# Redesigning a minibinder for a Bacteroidales transcriptional repressor

The target is a transcriptional repressor from Bacteroidales, or possibly one domain of it. Its binding site is an exposed strand edge, flanked by a largely hydrophobic patch and a more polar surface carrying both charges.

Target sequence: MARSKHPIPTLDDFRSQLRRHNLRATQQRLAVHEVMMELVHASADDVQRKLEEKGVSITVGSIYNILSSLADYRIYSRRLSTAGKMYFDIDASRHLHLYDRENHFFRNIEDEELSALIAAHLKRRKFRGYTVEDIDIQIIAKPTRKTKKI

Starting 90-residue minibinder: GIVELRINIRLRNDRGIPVLIEISLEISEDRDNRRRIARVLDFAIDVAEEQVRRFRRSGDKSYRYFPKFYRIDGRRFRIRIFIRDDRHHQ

Modelled complex:
Amino acid sequence: MARSKHPIPTLDDFRSQLRRHNLRATQQRLAVHEVMMELVHASADDVQRKLEEKGVSITVGSIYNILSSLADYRIYSRRLSTAGKMYFDIDASRHLHLYDRENHFFRNIEDEELSALIAAHLKRRKFRGYTVEDIDIQIIAKPTRKTKKI
Amino acid sequence: GIVELRINIRLRNDRGIPVLIEISLEISEDRDNRRRIARVLDFAIDVAEEQVRRFRRSGDKSYRYFPKFYRIDGRRFRIRIFIRDDRHHQ
Repeated sequence: MARSKHPIPTLDDFRSQLRRHNLRATQQRLAVHEVMMELVHASADDVQRKLEEKGVSITVGSIYNILSSLADYRIYSRRLSTAGKMYFDIDASRHLHLYDRENHFFRNIEDEELSALIAAHLKRRKFRGYTVEDIDIQIIAKPTRKTKKI
Repeated sequence: GIVELRINIRLRNDRGIPVLIEISLEISEDRDNRRRIARVLDFAIDVAEEQVRRFRRSGDKSYRYFPKFYRIDGRRFRIRIFIRDDRHHQ
């Protein structure tokens, strides 16, 4: 049941989520979240580049560990691209995205009917002997004859 | 045209070990047929559930389902599945 809008979590929202999970609001976590508010979908490399533009130096490995931990707690979510690169999504509530294979970015899909239909099917899914932690569905974008870049 | 879908399912077994299922799905049909897309997804996840059971029995660290073609309502689609124990970082 998605809300009518998916507002970007503020720093205060993020601090509250950390507190609910007994996680400290370290400066590195807050810096990563500030960048994620701008990027929305990002790899650890993307986050590092944006942090460096802001004068903040954090290793890619540390950023990946932060992002991965936040995804484990379902504060963020994971998006594994078809090329095998891990991206993280600030919005842990969505299951359906568009992946642009040519330009390597994720975009939210504006088709609420399709999203709701898929979510309804996924809700009933069980894998015997396992707990389902996350399901991520990507529609892979390909150029059409009228393709253009931006 | 072809609609290409990727479904990533992250599971955790009773020992706390993460398992990742990667499903690649190619459908030769119009994207606008929402009910057919949802039905094909549902079928692909059914196939994946069976392959997870085989993976579980095999004891291997990874499992690859050889690509196969299927038909639903006269439209062809292809399923590829890769399952792996995601205990270690890449």

The binder's first strand pairs with the target's backbone from Thr131 to Ile140, while its helix lies over the target's Leu117, Ile118 and Phe127. All structures and binding outcomes here are computed, not measured. Each trial alters the best design so far, called the template.

Trial 1. Change isoleucine 2 to aspartate, arginine 10 to glutamate and arginine 80 to glutamine, and you get a decline in predicted binding. On the first strand, Glu10 turns a like-charge encounter with target Arg78 into a salt bridge, but now faces repulsion from target Glu133 and Asp134. Gln80, on the fourth strand, hydrogen bonds to the backbone of target Ser81 and Thr82. Binder Asp2 finds no stable partner, and nearby Leu5 and Ile7 lose their packing against target Ile139 and Ile137. No single change can be blamed, and the starting design stays.

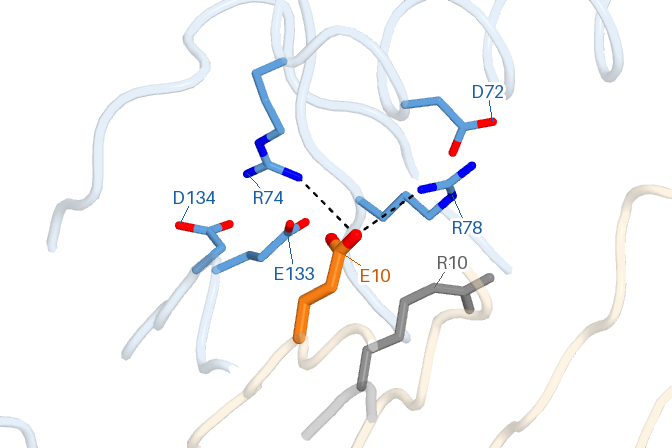
Arginine 10 to glutamate near target Arg78, Glu133 and Asp134, with the old side chain gray, the new one orange and target residues blue. In every panel, a dashed line is a polar contact in that particular model; the discussion ignores those that don't recur across predictions.

Trial 2. Asparagine 13 to serine: predicted binding holds steady. Both side chains rest against target Tyr130 from the end of the first strand, so the smaller one seems sufficient. Binder Arg10 loses its salt bridge to target Glu133 at no evident cost. The template is unchanged.

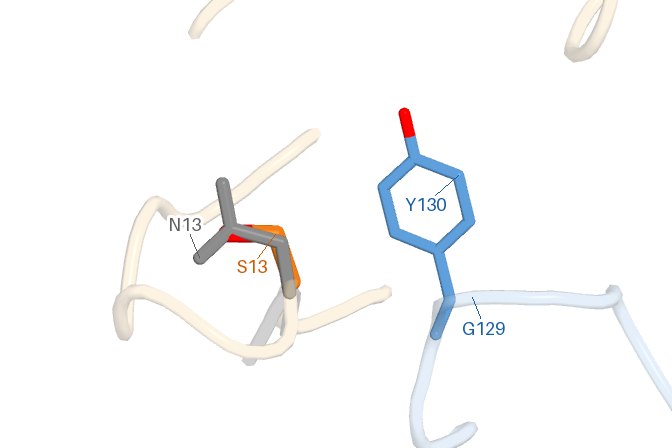
Asparagine 13 to serine beside target Gly129 and Tyr130.

Trial 3. Changing arginine 10 to glutamate, glutamate 22 to glutamine and arginine 80 to glutamine is likely beneficial for binding. Binder Glu10 forms salt bridges with both Arg74 and Arg78 of the target. On the second strand, Gln22 extends its contact from target Leu80 to Ser81 and Thr82, and binder Gln80 gains a hydrogen bond to that threonine's backbone. Neutral amides may suit this exposed backbone, though the credit cannot be divided. All three changes enter the template.

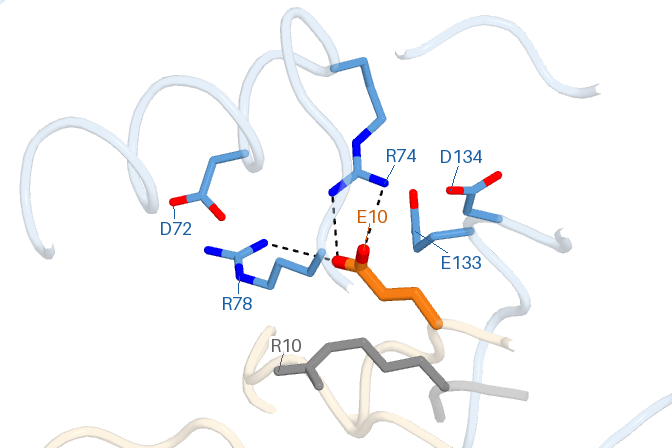
Arginine 10 to glutamate among target Asp72, Arg74, Arg78, Glu133 and Asp134.

Trial 4. Isoleucine 2 to aspartate and asparagine 8 to glutamine on the binder: predicted binding is flat. In the middle of the first strand, Gln8 keeps the hydrogen bond to the backbone of target Leu80 and adds one to that of Arg78. Position 2 stays at the fringe, and binder Glu10 loses its bridge to target Arg78. Gains and losses may cancel, and the variant is set aside.

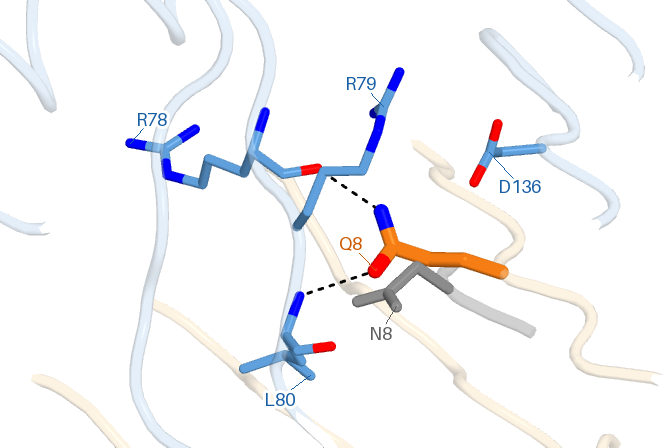
Asparagine 8 to glutamine with target Arg78, Arg79, Leu80 and Asp136.

Trial 5. The isoleucine 2 to aspartate variant's predicted affinity sinks far below the template's. The isoleucine only grazes target Ile140 and Ala141, so losing that contact hardly explains the drop. The binder also shifts, breaking the links from its Asn8 to target Leu80 and from its Glu10 to target Arg74. Trial 4 differs only by Gln8, which suggests that glutamine offsets the aspartate's cost. Ile2 stays.

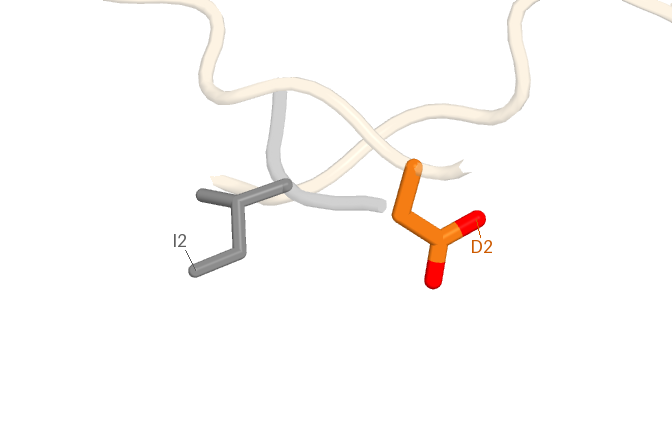
Isoleucine 2 to aspartate, with the old binder laid onto the new pose and no target residue near enough to draw.

Trial 6. With alanine 38 changed to proline, the binder is expected to underperform the template. Proline touches target Leu117, where alanine has no consistent contact. But this position is in the helix, and proline lacks the backbone hydrogen that helices use for bonding, which probably outweighs the added packing. Ala38 is retained.

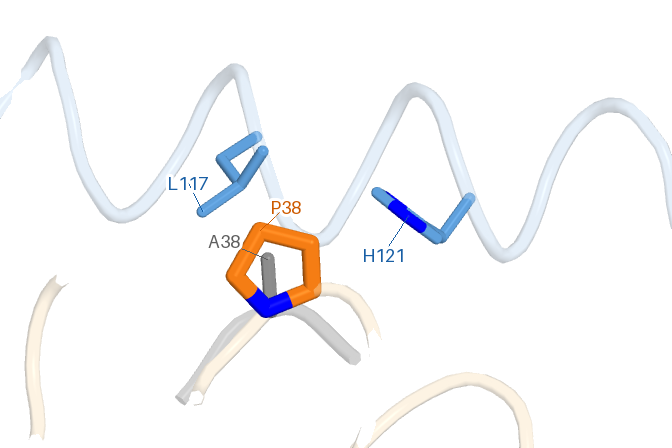
Alanine 38 to proline near target Leu117 and His121, with the old binder laid onto the new pose.

Trial 7. Change glutamate 4 to leucine, proline 18 to leucine and alanine 48 to phenylalanine, and modelled binding declines. The two strand leucines keep their predecessors' target partners, Ile140 and Arg78. On the helix, Phe48 presses against target Phe127 and Tyr130, where alanine just brushes the former. The binder moves, however, and its Asn8 lets go of target Arg79 and Leu80. The bulky ring could be responsible, but it is not tested alone. The template stands.

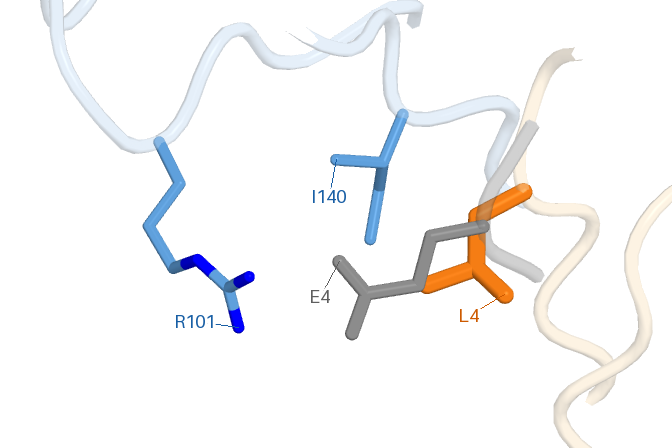
Glutamate 4 to leucine beside target Arg101 and Ile140.

Trial 8. Isoleucine 9 to serine and aspartate 86 to tyrosine: predicted binding deteriorates sharply. In the template, first-strand Ile9 lies against target Phe127, while Asp86, in a loop, hydrogen bonds to target Tyr64 and pairs with target Arg78. The variant cannot be placed reliably, so its contacts are unknown. Losing either a hydrophobic contact or a charge pair could matter, and both changes are dropped.

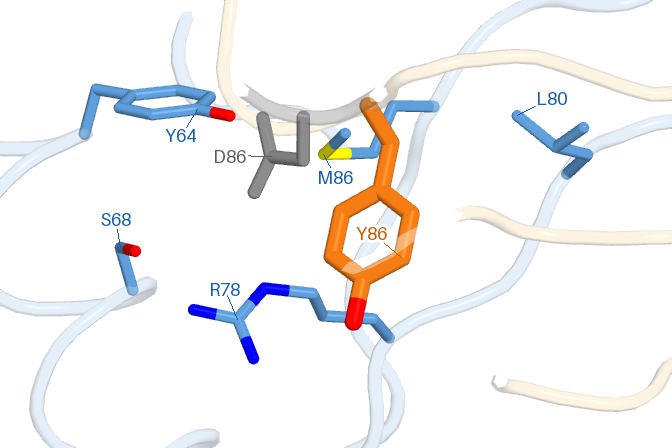
Aspartate 86 to tyrosine near target Tyr64, Arg78 and Met86, with the variant laid onto the earlier pose.

Trial 9. Changing asparagine 8 to glutamine and proline 18 to leucine is predicted to benefit binding. The longer amide again reaches the backbone of both Arg78 and Leu80 on the target. Leu18, like the proline, leans on target Arg78, and may fit the second strand more comfortably. Binder Ile9 also gains contact with target Leu122 and Val132. Trials 4 and 5 hint that Gln8 contributes, but this pair is not separated. Both join the template.

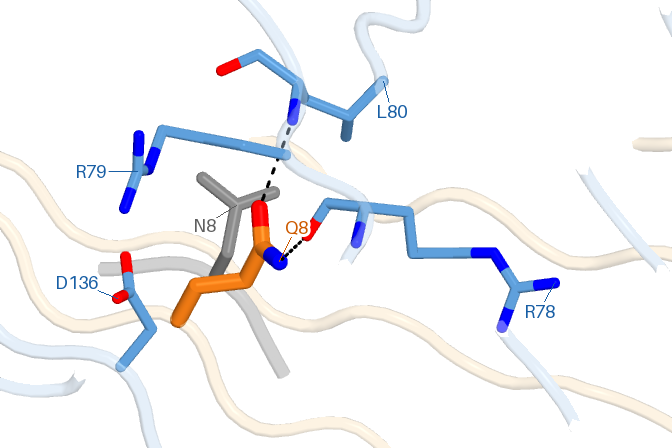
Asparagine 8 to glutamine alongside target Arg78, Arg79, Leu80 and Asp136.

Trial 10. Arginine 84 to glutamate on the binder: predicted binding is up. This fourth-strand position trades a hydrogen bond with target Ser68 for both a hydrogen bond and packing with target Tyr64. An acid may also be more welcome than a base near target Arg78, although no salt bridge appears. Glu84 is carried forward.

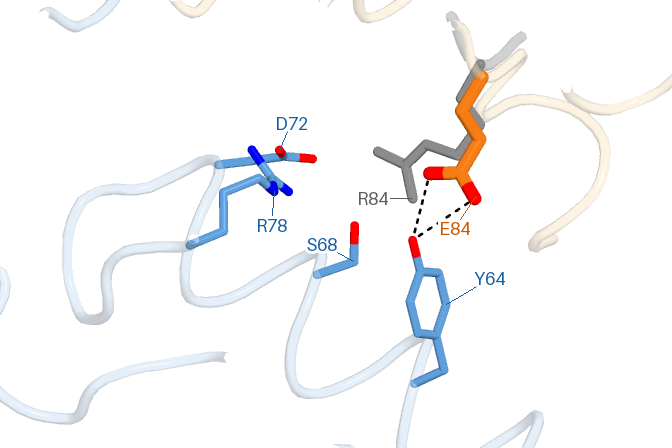
Arginine 84 to glutamate with target Tyr64, Ser68, Asp72 and Arg78.

Trial 11. With asparagine 13 changed to serine and alanine 38 to leucine, computed affinity stays about level. Ser13 still touches target Tyr130 but gives up a hydrogen bond to it. On the helix, Leu38 packs against target Leu117 and His121, in place of a hydrogen bond from alanine's backbone to that histidine. The exchange appears even, and neither change is kept.

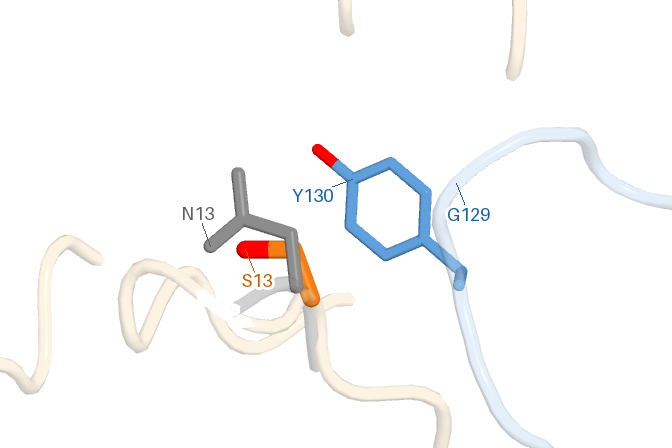
Asparagine 13 to serine next to target Gly129 and Tyr130.

Trial 12. With aspartate 46 changed to isoleucine and arginine 78 to lysine, the binder is expected to track the template closely. On its fourth strand, lysine preserves arginine's hydrogen bond to the backbone of target Thr82. Ile46 forfeits the helix's salt bridge from that position to target Arg125, suggesting that this pair is dispensable. The template stays as it is.

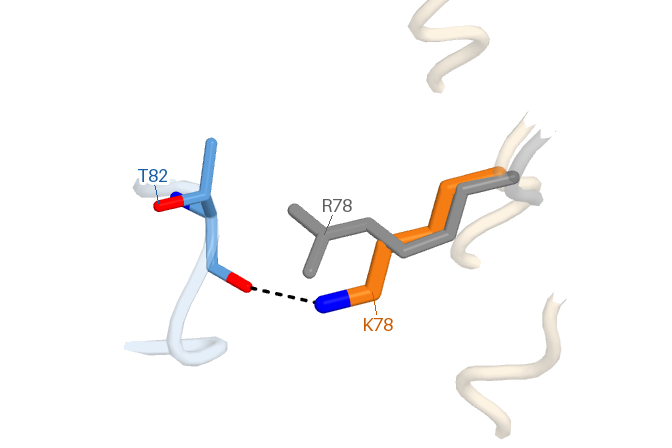
Binder arginine 78 to lysine beside target Thr82.

Trial 13. Change valine 3 to leucine and histidine 89 to asparagine, and you get no real shift in predicted binding. Early in the first strand, leucine covers target Ile139 and Ala141 just as valine does. In the binder's tail, Asn89 exchanges histidine's contacts with target Asn65 for a hydrogen bond to Ser68. Both positions seem to allow some variation, and neither change is adopted.

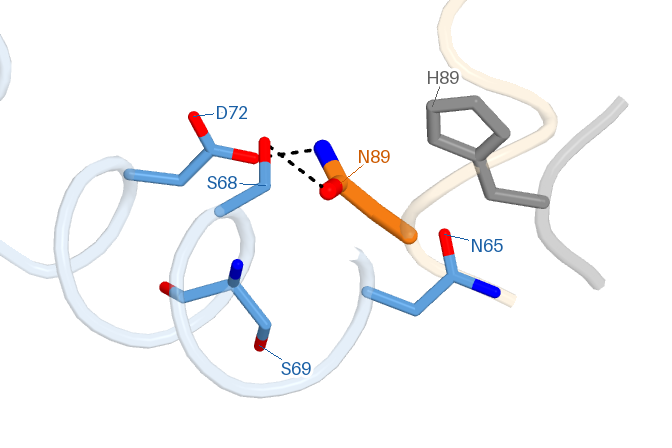
Histidine 89 to asparagine near target Asn65 and Ser68, with the old binder laid onto the new pose.

Trial 14. Leucine 5 to phenylalanine, glutamine 8 to methionine and isoleucine 9 to leucine: modelled binding deteriorates greatly. All three sit on the first strand. Phe5 makes fuller contact with target Leu114, Ile137 and Ile139, and Leu9 keeps target Leu122 while swapping Val132 for Ile135. Met8 still touches target Arg78 and Leu80 but cannot make glutamine's hydrogen bonds to their backbone. That loss is a plausible cause, though the other changes may contribute. All are discarded.

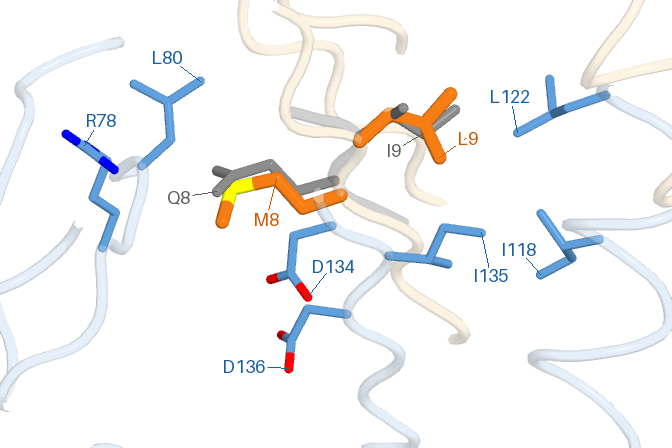
Glutamine 8 to methionine and isoleucine 9 to leucine among target Arg78, Leu80, Leu122, Ile135 and Asp136.

Trial 15. Arginine 12 to lysine is likely neutral for binding. On the first strand, lysine keeps the salt bridge to target Asp72 and the backbone pairing with Thr131. It loses the bridge to target Glu133 but also avoids the like charge of target Arg78, which may compensate. Arg12 remains.

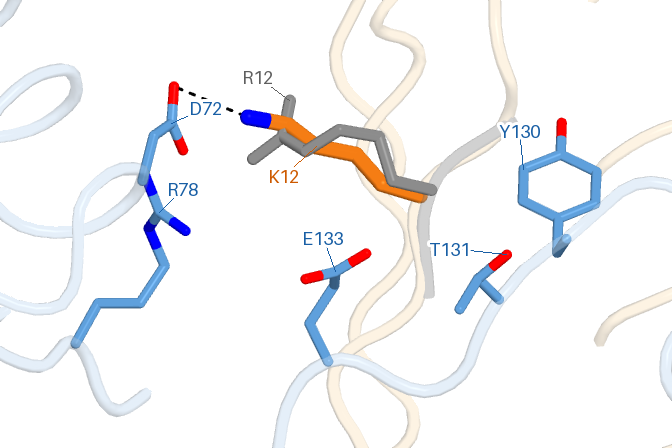
Arginine 12 to lysine with target Asp72, Arg78, Thr131 and Glu133.

Trial 16. Isoleucine 7 to leucine and arginine 34 to leucine on the binder: predicted binding is flat. Strand position 7 still meets target Ile118, and helix position 34 still meets target Leu117. The arginine presumably packs through its hydrocarbon stem, a job leucine can also do. The template is unchanged.

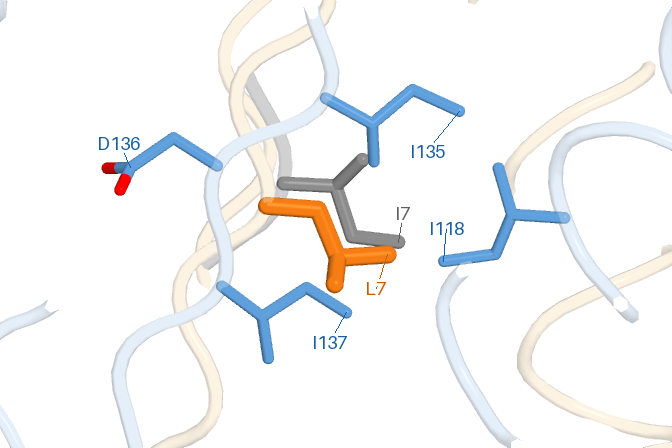
Isoleucine 7 to leucine near target Ile118, Ile135 and Ile137.

The best design is the one from trial 10, predicted to bind far better than the start. It differs by Gln8, Glu10, Leu18, Gln22, Gln80 and Glu84.

Final sequence: GIVELRIQIELRNDRGILVLIQISLEISEDRDNRRRIARVLDFAIDVAEEQVRRFRRSGDKSYRYFPKFYRIDGRRFRIQIFIEDDRHHQ

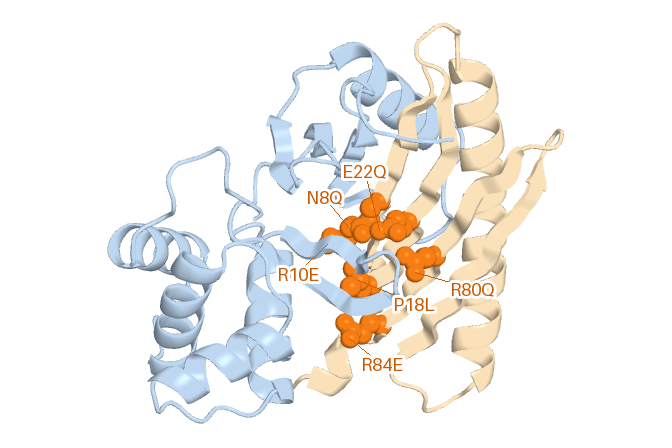
The final complex, with the target pale blue, the binder pale orange and side chains that differ from the start as orange spheres.

Against this target, the predictions favor a binder strand that pairs with the exposed edge through the backbone of positions 4, 6, 8, 10 and 12. Hydrophobic side chains at 7, 9 and 11, joined by helix positions 41, 45 and 52, cover the target's Ile118, Leu122, Phe127 and Tyr130.

The predicted gains come on the polar side. They favor glutamate at binder position 10 for target Arg74 and Arg78, and glutamate at 84 for target Tyr64. Glutamines at 8, 22 and 80 suit the target's backbone from Arg78 to Thr82, with leucine at binder position 18 alongside. Only Glu84 improves a template as a lone change, so the others are best taken in their groups.

The predictions argue against aspartate at binder position 2 and proline at 38. Less directly, they warn against removing the amide at 8 or making 9 small and polar, and they show no gain from the variants that add bulk over the hydrophobic patch.